Student: What surface does this antibody Fv cover on its target, the ribonuclease P protein component from Pontimonas?
Target: MLPAQHRITRGEDYRRVLGRGSKSRTPLGLVSVLDNALGSPRFGFVVSKAVGNAVLRNLVKRRLRAAAQRLLGEPYSVDVVVRAAPGATKVTVAEAEHELRKVLSR
Starting design: VH: QVQLVQSGAEVKKPGSSVKVSCKASGGSIINYPLSWVRQAPGQGLEWMGGISRYRDKINYAQKFQGRVTITADESTSTAYMELSSLRSEDTAVYYCARKSKLTPDPSTGQPVLKEIWGQGTTVTVSS VL: QSALTQPASVSASPGQSITISCTGTSSDLGEGAQVSWYQQHPGKAPKLLIFDNDKRASGVSHRFSGSKSGNTASLTISGLQAEDEADYYCSSFPPNGKIVFGTGTKVTVL

Here is the predicted structure of the unmutated complex.
């Protein structure tokens, strides 16, 4: 669903964003944002066992990816990592998009 | 296709200021990261500063901190770089450069990036 | 902020391969830094060749490849052609967002 050019895949990029990114607490969990050199947004998702069982974790991942896909038309040049909180199981795709858009618009 | 058109060449005296403009055609100036880069005659590229989309952050290279001011006017799709207290060593070509959107290559599907550079503005500082 | 270190010049014959190194500090070019490579012909603005360490920019020949390991990035040009004679610059976008260019390498095709 999320195109490969919009995915954070390298471990060093995850560490960079989690370590150096600006952090926001949201209903999704902790959202870390850092500028990139690509002129386009990239997304990564950390969904641990604290979120729930495999079914719930997969549901949260799918919702977050669907929300991120709705942001790809925006000219944000940032890497975004969402560390999902248990509350993310209660957030719809539209709500996730809204929260991410709020964070990116700051 | 977006183009960056810069203001014309300038001749300045030491101690004065110069303000170079960079106008985007067919797109926004501040929605994508934009950098100012200079190159003195026979020398390498030197980053001066840039604008980020996220939080409207402006970064400056330490060397130019205090002498350079970068601004943008979205209503005219124009970015500006002003360098004050000019010296002869500021004689250079000044470029603006902007990232383009990351897109898939039609033939391979791999991500590709295009970067757009202005034509350059020659600033000569002499007595 | 010091420039990234590149060799001043490299020469090779047509058809040969060359590699240009680019070395910085851990803060300038280490983990998390995104490296780009540029080609510049005389009198022209720089042209992006490689972005995000190892990805080719739009329209760039597969003869150009990039890599990064530790605090060093490399540009390899294979099958060297006369048109490759130019200046080459690395650039790093480190996590602090303050871009650093390399010192530049003049490539001569013999």
């Amino acid at each position: 669903m999320l195109p490969a050019q919009h995915r954070i895949t390298r471990g060093e990029d995850y560490r960079r964003v989690l370590g150096r990114g600006s952090k926001s607490r949201t209903p999704l969990g902790l959202v870390s944002v850092l500028d990139n050199a690509l002129g386009s947004p990239r997304f990564g998702f950390v969904v641990s066992k604290a979120v729930g069982n495999a079914v719930l974790r997969n549901l949260v991942k799918r919702r977050l990816r669907a929300a991120a896909q709705r942001l790809l038309g925006e000219p944000y040049s940032v890497d975004v990592v969402v560390r999902a909180a248990p509350g993310a199981t209660k957030v719809t795709v539209a709500e996730a998009e809204h929260e991410l858009r709020k964070v990116l618009s700051r | 296709q977006v183009q960056l058109v810069q203001s014309g060449a300038e001749v300045k005296k030491p101690g004065s200021s110069v303000k170079v403009s960079c106008k985007a055609s067919g797109g926004s100036i501040i929605n994508y990261p934009l950098s100012w880069v200079r190159q003195a005659p026979g020398q390498g590229l030197e980053w001066m500063g840039g604008i980020s989309r996220y939080r409207d952050k402006i970064n400056y290279a330490q060397k130019f901190q205090g002498r350079v001011t970068i601004t943008a006017d979205e209503s005219t799709s124009t970015a500006y770089m002003e360098l004050s207290s000019l010296r002869s060593e500021d004689t250079a070509v000044y470029y603006c450069a902007r990232k383009s959107k990351l897109t898939p290559d039609p033939s391979t599907g791999q991500p590709v990036l295009k970067e757009i550079w202005g034509q350059g503005t020659t600033v000569t500082v002499s007595s | 902020q010091s420039a990234l270190t590149q060799p001043a010049s490299v020469s090779a014959s047509p058809g040969q391969s060359i590699t240009i190194s680019c070395t910085g500090t851990s803060s300038d070019l280490g983990e998390g830094a995104q490296v780009s490579w540029y080609q510049q012909h005389p009198g022209k603005a720089p042209k992006l060749l490689i972005f995000d360490n190892d990805k080719r920019a739009s329209g760039v020949s597969h003869r150009f490849s990039g890599s990064k390991s530790g605090n060093t990035a490399s540009l390899t040009i294979s099958g060297l052609q006369a048109e490759d004679e130019a200046d080459y610059y690395c650039s790093s976008f480190p996590p602090n967002g303050k871009i650093v260019f390399g010192t530049g390498t003049k490539v001569t095709v013999l």

Tutor: The light chain faces a charged stretch from target R10 to R20, both chains meet the target's N36 to S40 loop, and the heavy chain reaches target V33, P75, V78 and L104. Numbering is sequential along each chain, not an antibody scheme. All structures and binding outcomes here are computed predictions, with nothing measured.

Student: The first parent is the starting design. What happens with heavy-chain R to Y at position 55 and L to P at 102, plus light-chain G to R at 32?

Tutor: This trial is predicted to destabilize the complex severely. Originally, heavy-chain R55 grazes the target, heavy-chain L102 contacts target Q5 and S40, and the light-chain G32 backbone hydrogen-bonds to target E12 and R16. The variant has no reliable placement, and no single substitution can be blamed.

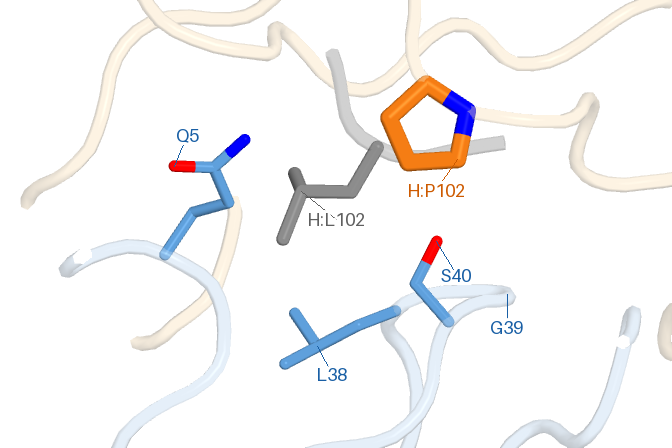
Heavy-chain L to P at 102, overlaid on the parent's pose near target Q5 and S40, with the old side chain gray, the new orange and target residues blue. Each close-up shows one of several predicted models, with close polar atoms joined by dashes; a bond that most other predictions lack is treated as absent in the text.

Student: Heavy-chain Y to R at position 54?

Tutor: Predicted affinity hardly changes. Tyrosine lies against target V33, V78 and L104, while arginine keeps only V78. New contacts elsewhere, with target L38 and G39, may compensate.

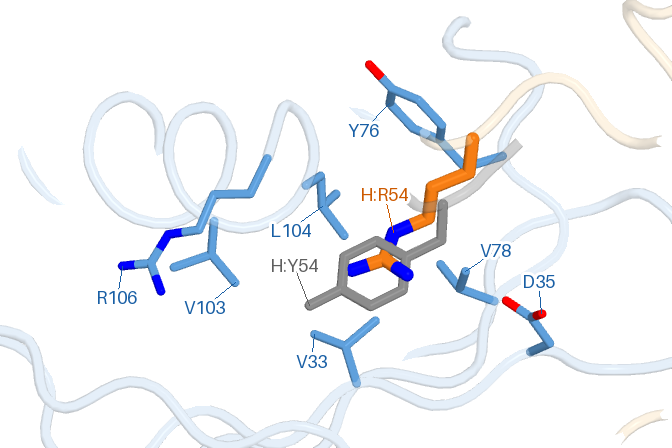
Heavy-chain Y to R at 54, with target V33, V78 and L104.

Student: Heavy-chain S to I at position 100?

Tutor: It is predicted to be harmless. Serine only brushes target L38 and G39, and isoleucine makes no lasting contact. The backbone hydrogen bond from heavy-chain L102 to target S40 disappears at no evident cost.

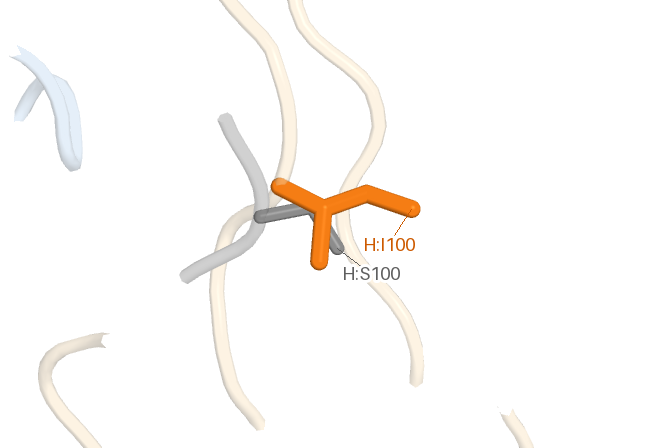
Heavy-chain S to I at 100, with no target residue close enough to draw.

Student: Heavy-chain L to A at position 102?

Tutor: The substitution is predicted to be tolerated. Alanine gives up the contacts with target Q5 and S40, which suggests they contribute little.

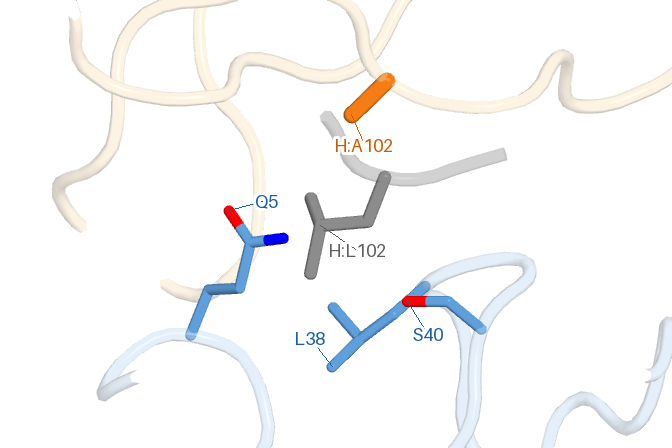
Heavy-chain L to A at 102, with target Q5, L38 and S40.

Student: Heavy-chain Y to L at position 54 and K to I at 99, with light-chain F to H at 93?

Tutor: Predicted affinity decreases sharply. Heavy-chain L54 loses target V33, although heavy-chain I99 adds target A37 and L38 to the lysine's G39 contact. Light-chain F93 covers target D35, N36 and A37, but the smaller, polar histidine reaches only A37. That is a plausible cause, though not isolated.

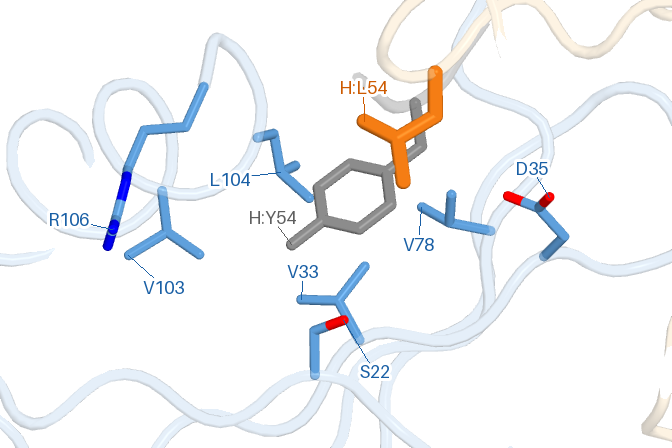
Heavy-chain Y to L at 54, with target V33, V78 and L104.

Student: Heavy-chain L to R at position 102?

Tutor: This is predicted to be very damaging. Where leucine meets target Q5 and S40, arginine leaves the binder without a dependable pose. Since alanine is tolerated, the likely problem is a long, positive side chain approaching an arginine-rich target.

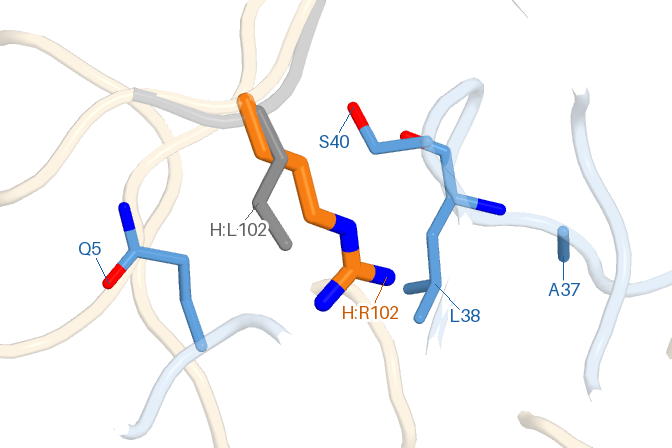
Heavy-chain L to R at 102, overlaid on the parent's pose near target Q5, L38 and S40.

Student: Heavy-chain Y to F at position 54 and K to Y at 101, with light-chain F to W at 93?

Tutor: The variant is far inferior by the score. Heavy-chain F54 loses target L104, heavy-chain Y101 turns a glancing contact with target S40 into packing, and light-chain W93 keeps the phenylalanine's partners. However, light-chain Q34 no longer packs against target A37, and backbone hydrogen bonds to target E12 and S40 vanish. Added bulk may disturb the fit.

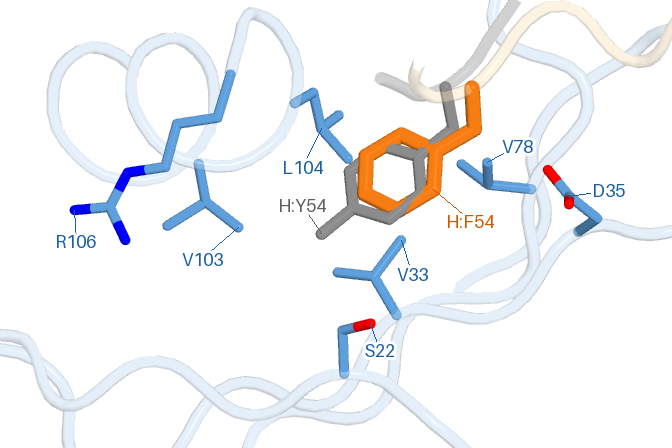
Heavy-chain Y to F at 54, with target V33, V78 and L104.

Student: Heavy-chain R to V at position 53 and S to L at 100, with light-chain N to E at 96?

Tutor: Together they are predicted to be harmless. Heavy-chain V53 drops a faint contact with target P75, and heavy-chain 100 stays peripheral. Light-chain 96 goes from grazing target R20 to forming a salt bridge with it, and heavy-chain R55 pairs with target D35. These pairs bring no net gain, perhaps because water competes for exposed charges.

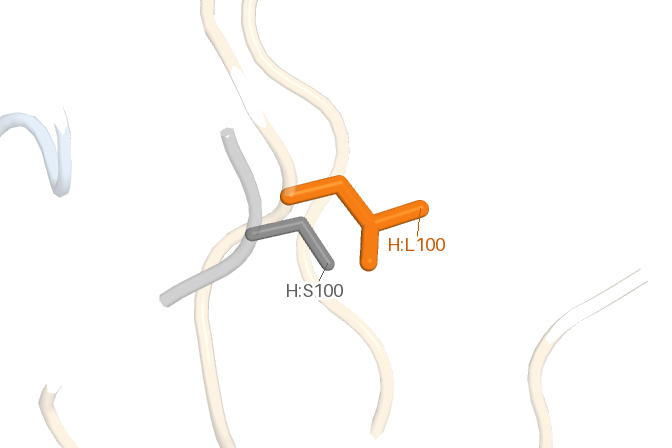
Heavy-chain S to L at 100, with no target residue near enough to show.

Student: Heavy-chain P to A at position 104?

Tutor: Predicted affinity increases, and this variant becomes the parent. Proline has no consistent contact, alanine just reaches target Q5, and heavy-chain P33 now meets target G39. That explains little, though removing proline's ring may let the loop settle better.

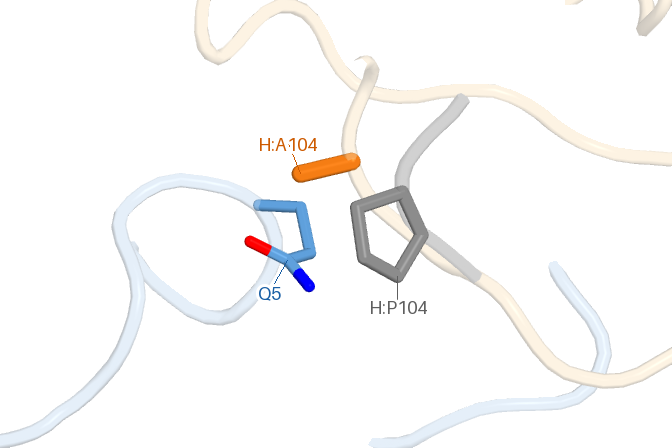
Heavy-chain P to A at 104, with target Q5.

Student: Heavy-chain S to L at position 52, with light-chain E to D at 31 and D to G at 52?

Tutor: The combination is predicted to be very harmful. Heavy-chain 52 skims target D35 either way. The shorter light-chain D31 loses target E12 and the salt bridge to R15. Light-chain G52 gives up salt bridges to target R10 and R42 and packing against L38. Losing these charge pairs probably matters, despite a new one between light-chain D54 and target R10.

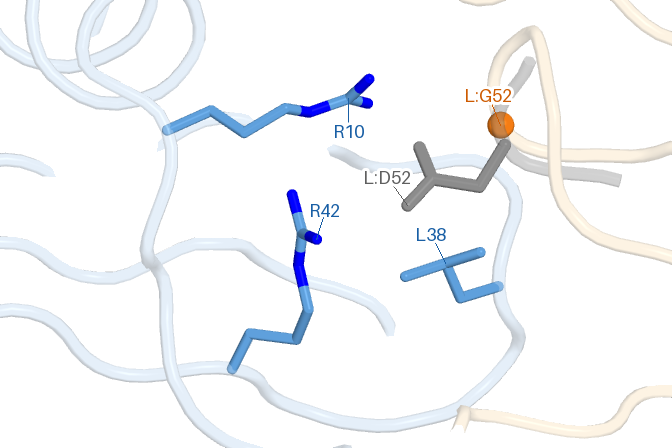
Light-chain D to G at 52, with target R10, L38 and R42.

Student: Heavy-chain Y to F at position 54, by itself?

Tutor: It is predicted to be tolerated. Tyrosine's packing against target V33, V78 and L104 dwindles to a slight touch on L104. As with arginine here, losing coverage of this hydrophobic patch seems to cost little.

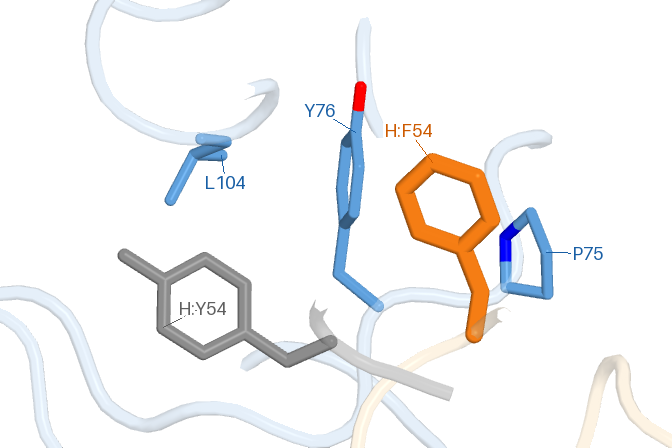
Heavy-chain Y to F at 54, with the parent overlaid on the new pose near target P75, Y76 and L104.

Student: Light-chain F to L at position 93?

Tutor: This is predicted to destabilize the complex greatly. Leucine keeps none of the contacts with target D35, N36 and A37. The binder shifts, and light-chain Q34 and P95 lose packing against target A37 and R16, respectively. The flat phenyl ring appears to seat this target loop in a way branched leucine cannot.

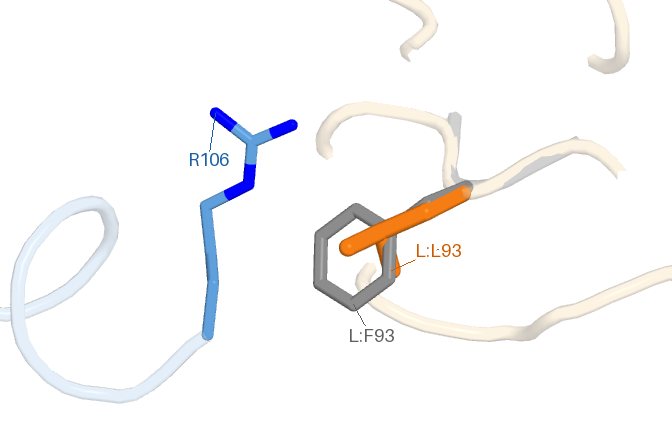
Light-chain F to L at 93, with the parent overlaid on the new pose near target R106.

Student: Heavy-chain K to V at position 99?

Tutor: Predicted affinity stays about level. Lysine rests on target G39, whereas valine only grazes A37, L38 and G39. Heavy-chain Y32 picks up target G39, possibly compensating.

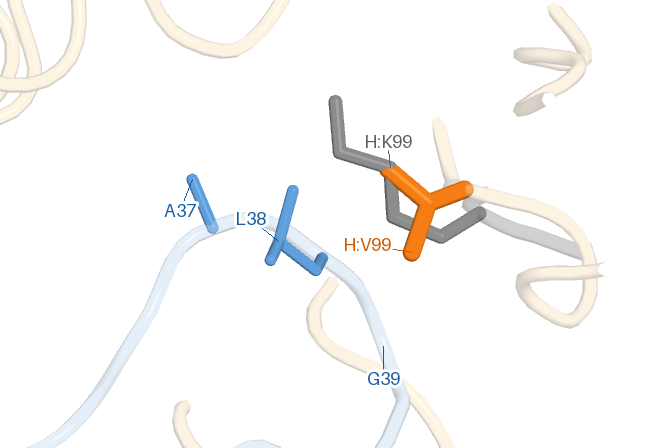
Heavy-chain K to V at 99, with target A37, L38 and G39.

Student: Heavy-chain S to G at position 100, with light-chain G to Y at 32 and N to H at 53?

Tutor: These are predicted to be advantageous, and all three enter the parent. Heavy-chain 100 remains marginal. Light-chain Y32 replaces glycine's backbone hydrogen bonds with packing against target E12, R16 and R20. Light-chain H53 packs against and hydrogen-bonds to target R10, which asparagine only brushes. Heavy-chain K99 also gains a hydrogen bond to the target A37 backbone, while light-chain E31 loses target R15. Aromatic rings often suit arginine's flat end, but the credit cannot be divided.

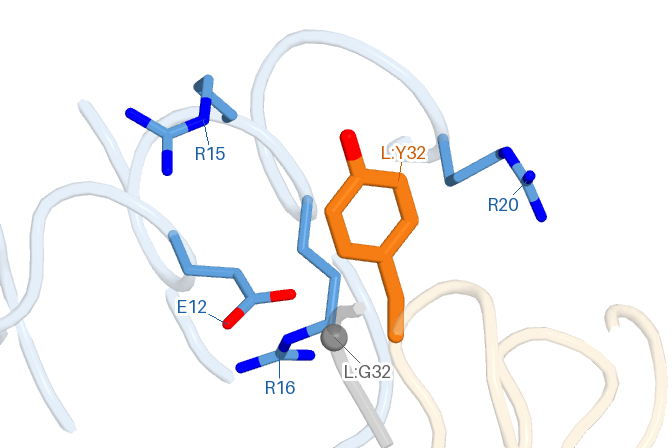
Light-chain G to Y at 32, with target E12, R15, R16 and R20.

Student: Heavy-chain R to E at position 53?

Tutor: Predicted affinity decreases steeply. Arginine now packs against target P75, glutamate scarcely reaches it, and light-chain Y32 loses target E12. Valine is tolerated here in an earlier combination, so the negative charge may be responsible, though the contacts do not show why.

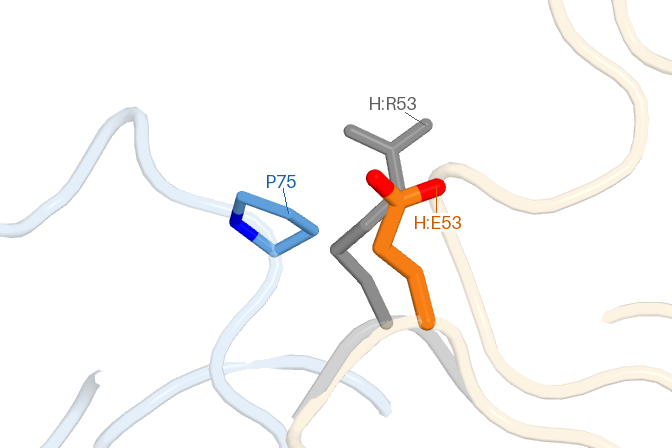
Heavy-chain R to E at 53, with target P75.

Student: Heavy-chain Y to W at position 32 and R to L at 55, with light-chain Y to E at 32?

Tutor: The trial is predicted to be strongly damaging. Heavy-chain W32 packs against target G39 and P75, where tyrosine is marginal, and heavy-chain 55 still only skims the target. Light-chain E32 keeps target R16 and gains a salt bridge to R20, but loses E12. Putting an acid near target E12 in place of a ring may hurt, though the other substitutions could contribute.

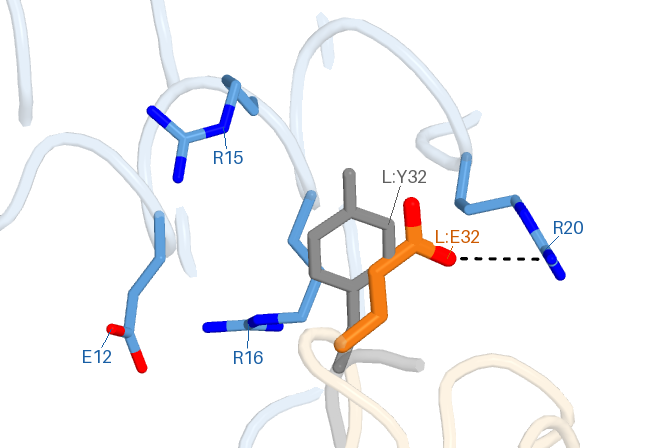
Light-chain Y to E at 32, with target E12, R15, R16 and R20.

Student: Which design is best overall?

Tutor: The one carrying heavy-chain S to G at 100 and P to A at 104, plus light-chain G to Y at 32 and N to H at 53. It is far superior to the start by the score, with a confidently predicted interface.
Final design: VH: QVQLVQSGAEVKKPGSSVKVSCKASGGSIINYPLSWVRQAPGQGLEWMGGISRYRDKINYAQKFQGRVTITADESTSTAYMELSSLRSEDTAVYYCARKGKLTADPSTGQPVLKEIWGQGTTVTVSS VL: QSALTQPASVSASPGQSITISCTGTSSDLGEYAQVSWYQQHPGKAPKLLIFDHDKRASGVSHRFSGSKSGNTASLTISGLQAEDEADYYCSSFPPNGKIVFGTGTKVTVL

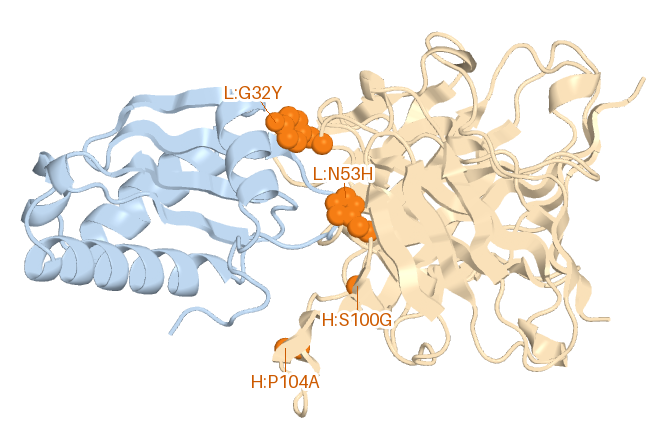
The whole final complex, with the target pale blue, the binder pale orange and side chains that differ from the start as orange spheres.

Student: What does this target want from a binder?

Tutor: The predictions most clearly favor phenylalanine at light-chain 93, against target D35 to A37. With evidence only from combined substitutions, they also favor acidic light-chain D52 between target R10 and R42, and rings at light-chain 32 and 53 against the arginines. On the heavy chain, they prefer alanine to proline at 104 and keep arginine at 53, while 54, 99 and 100 accept some variety. They argue against leucine at light-chain 93, arginine at heavy-chain 102 and glutamate at heavy-chain 53, and against assuming that an extra salt bridge will help.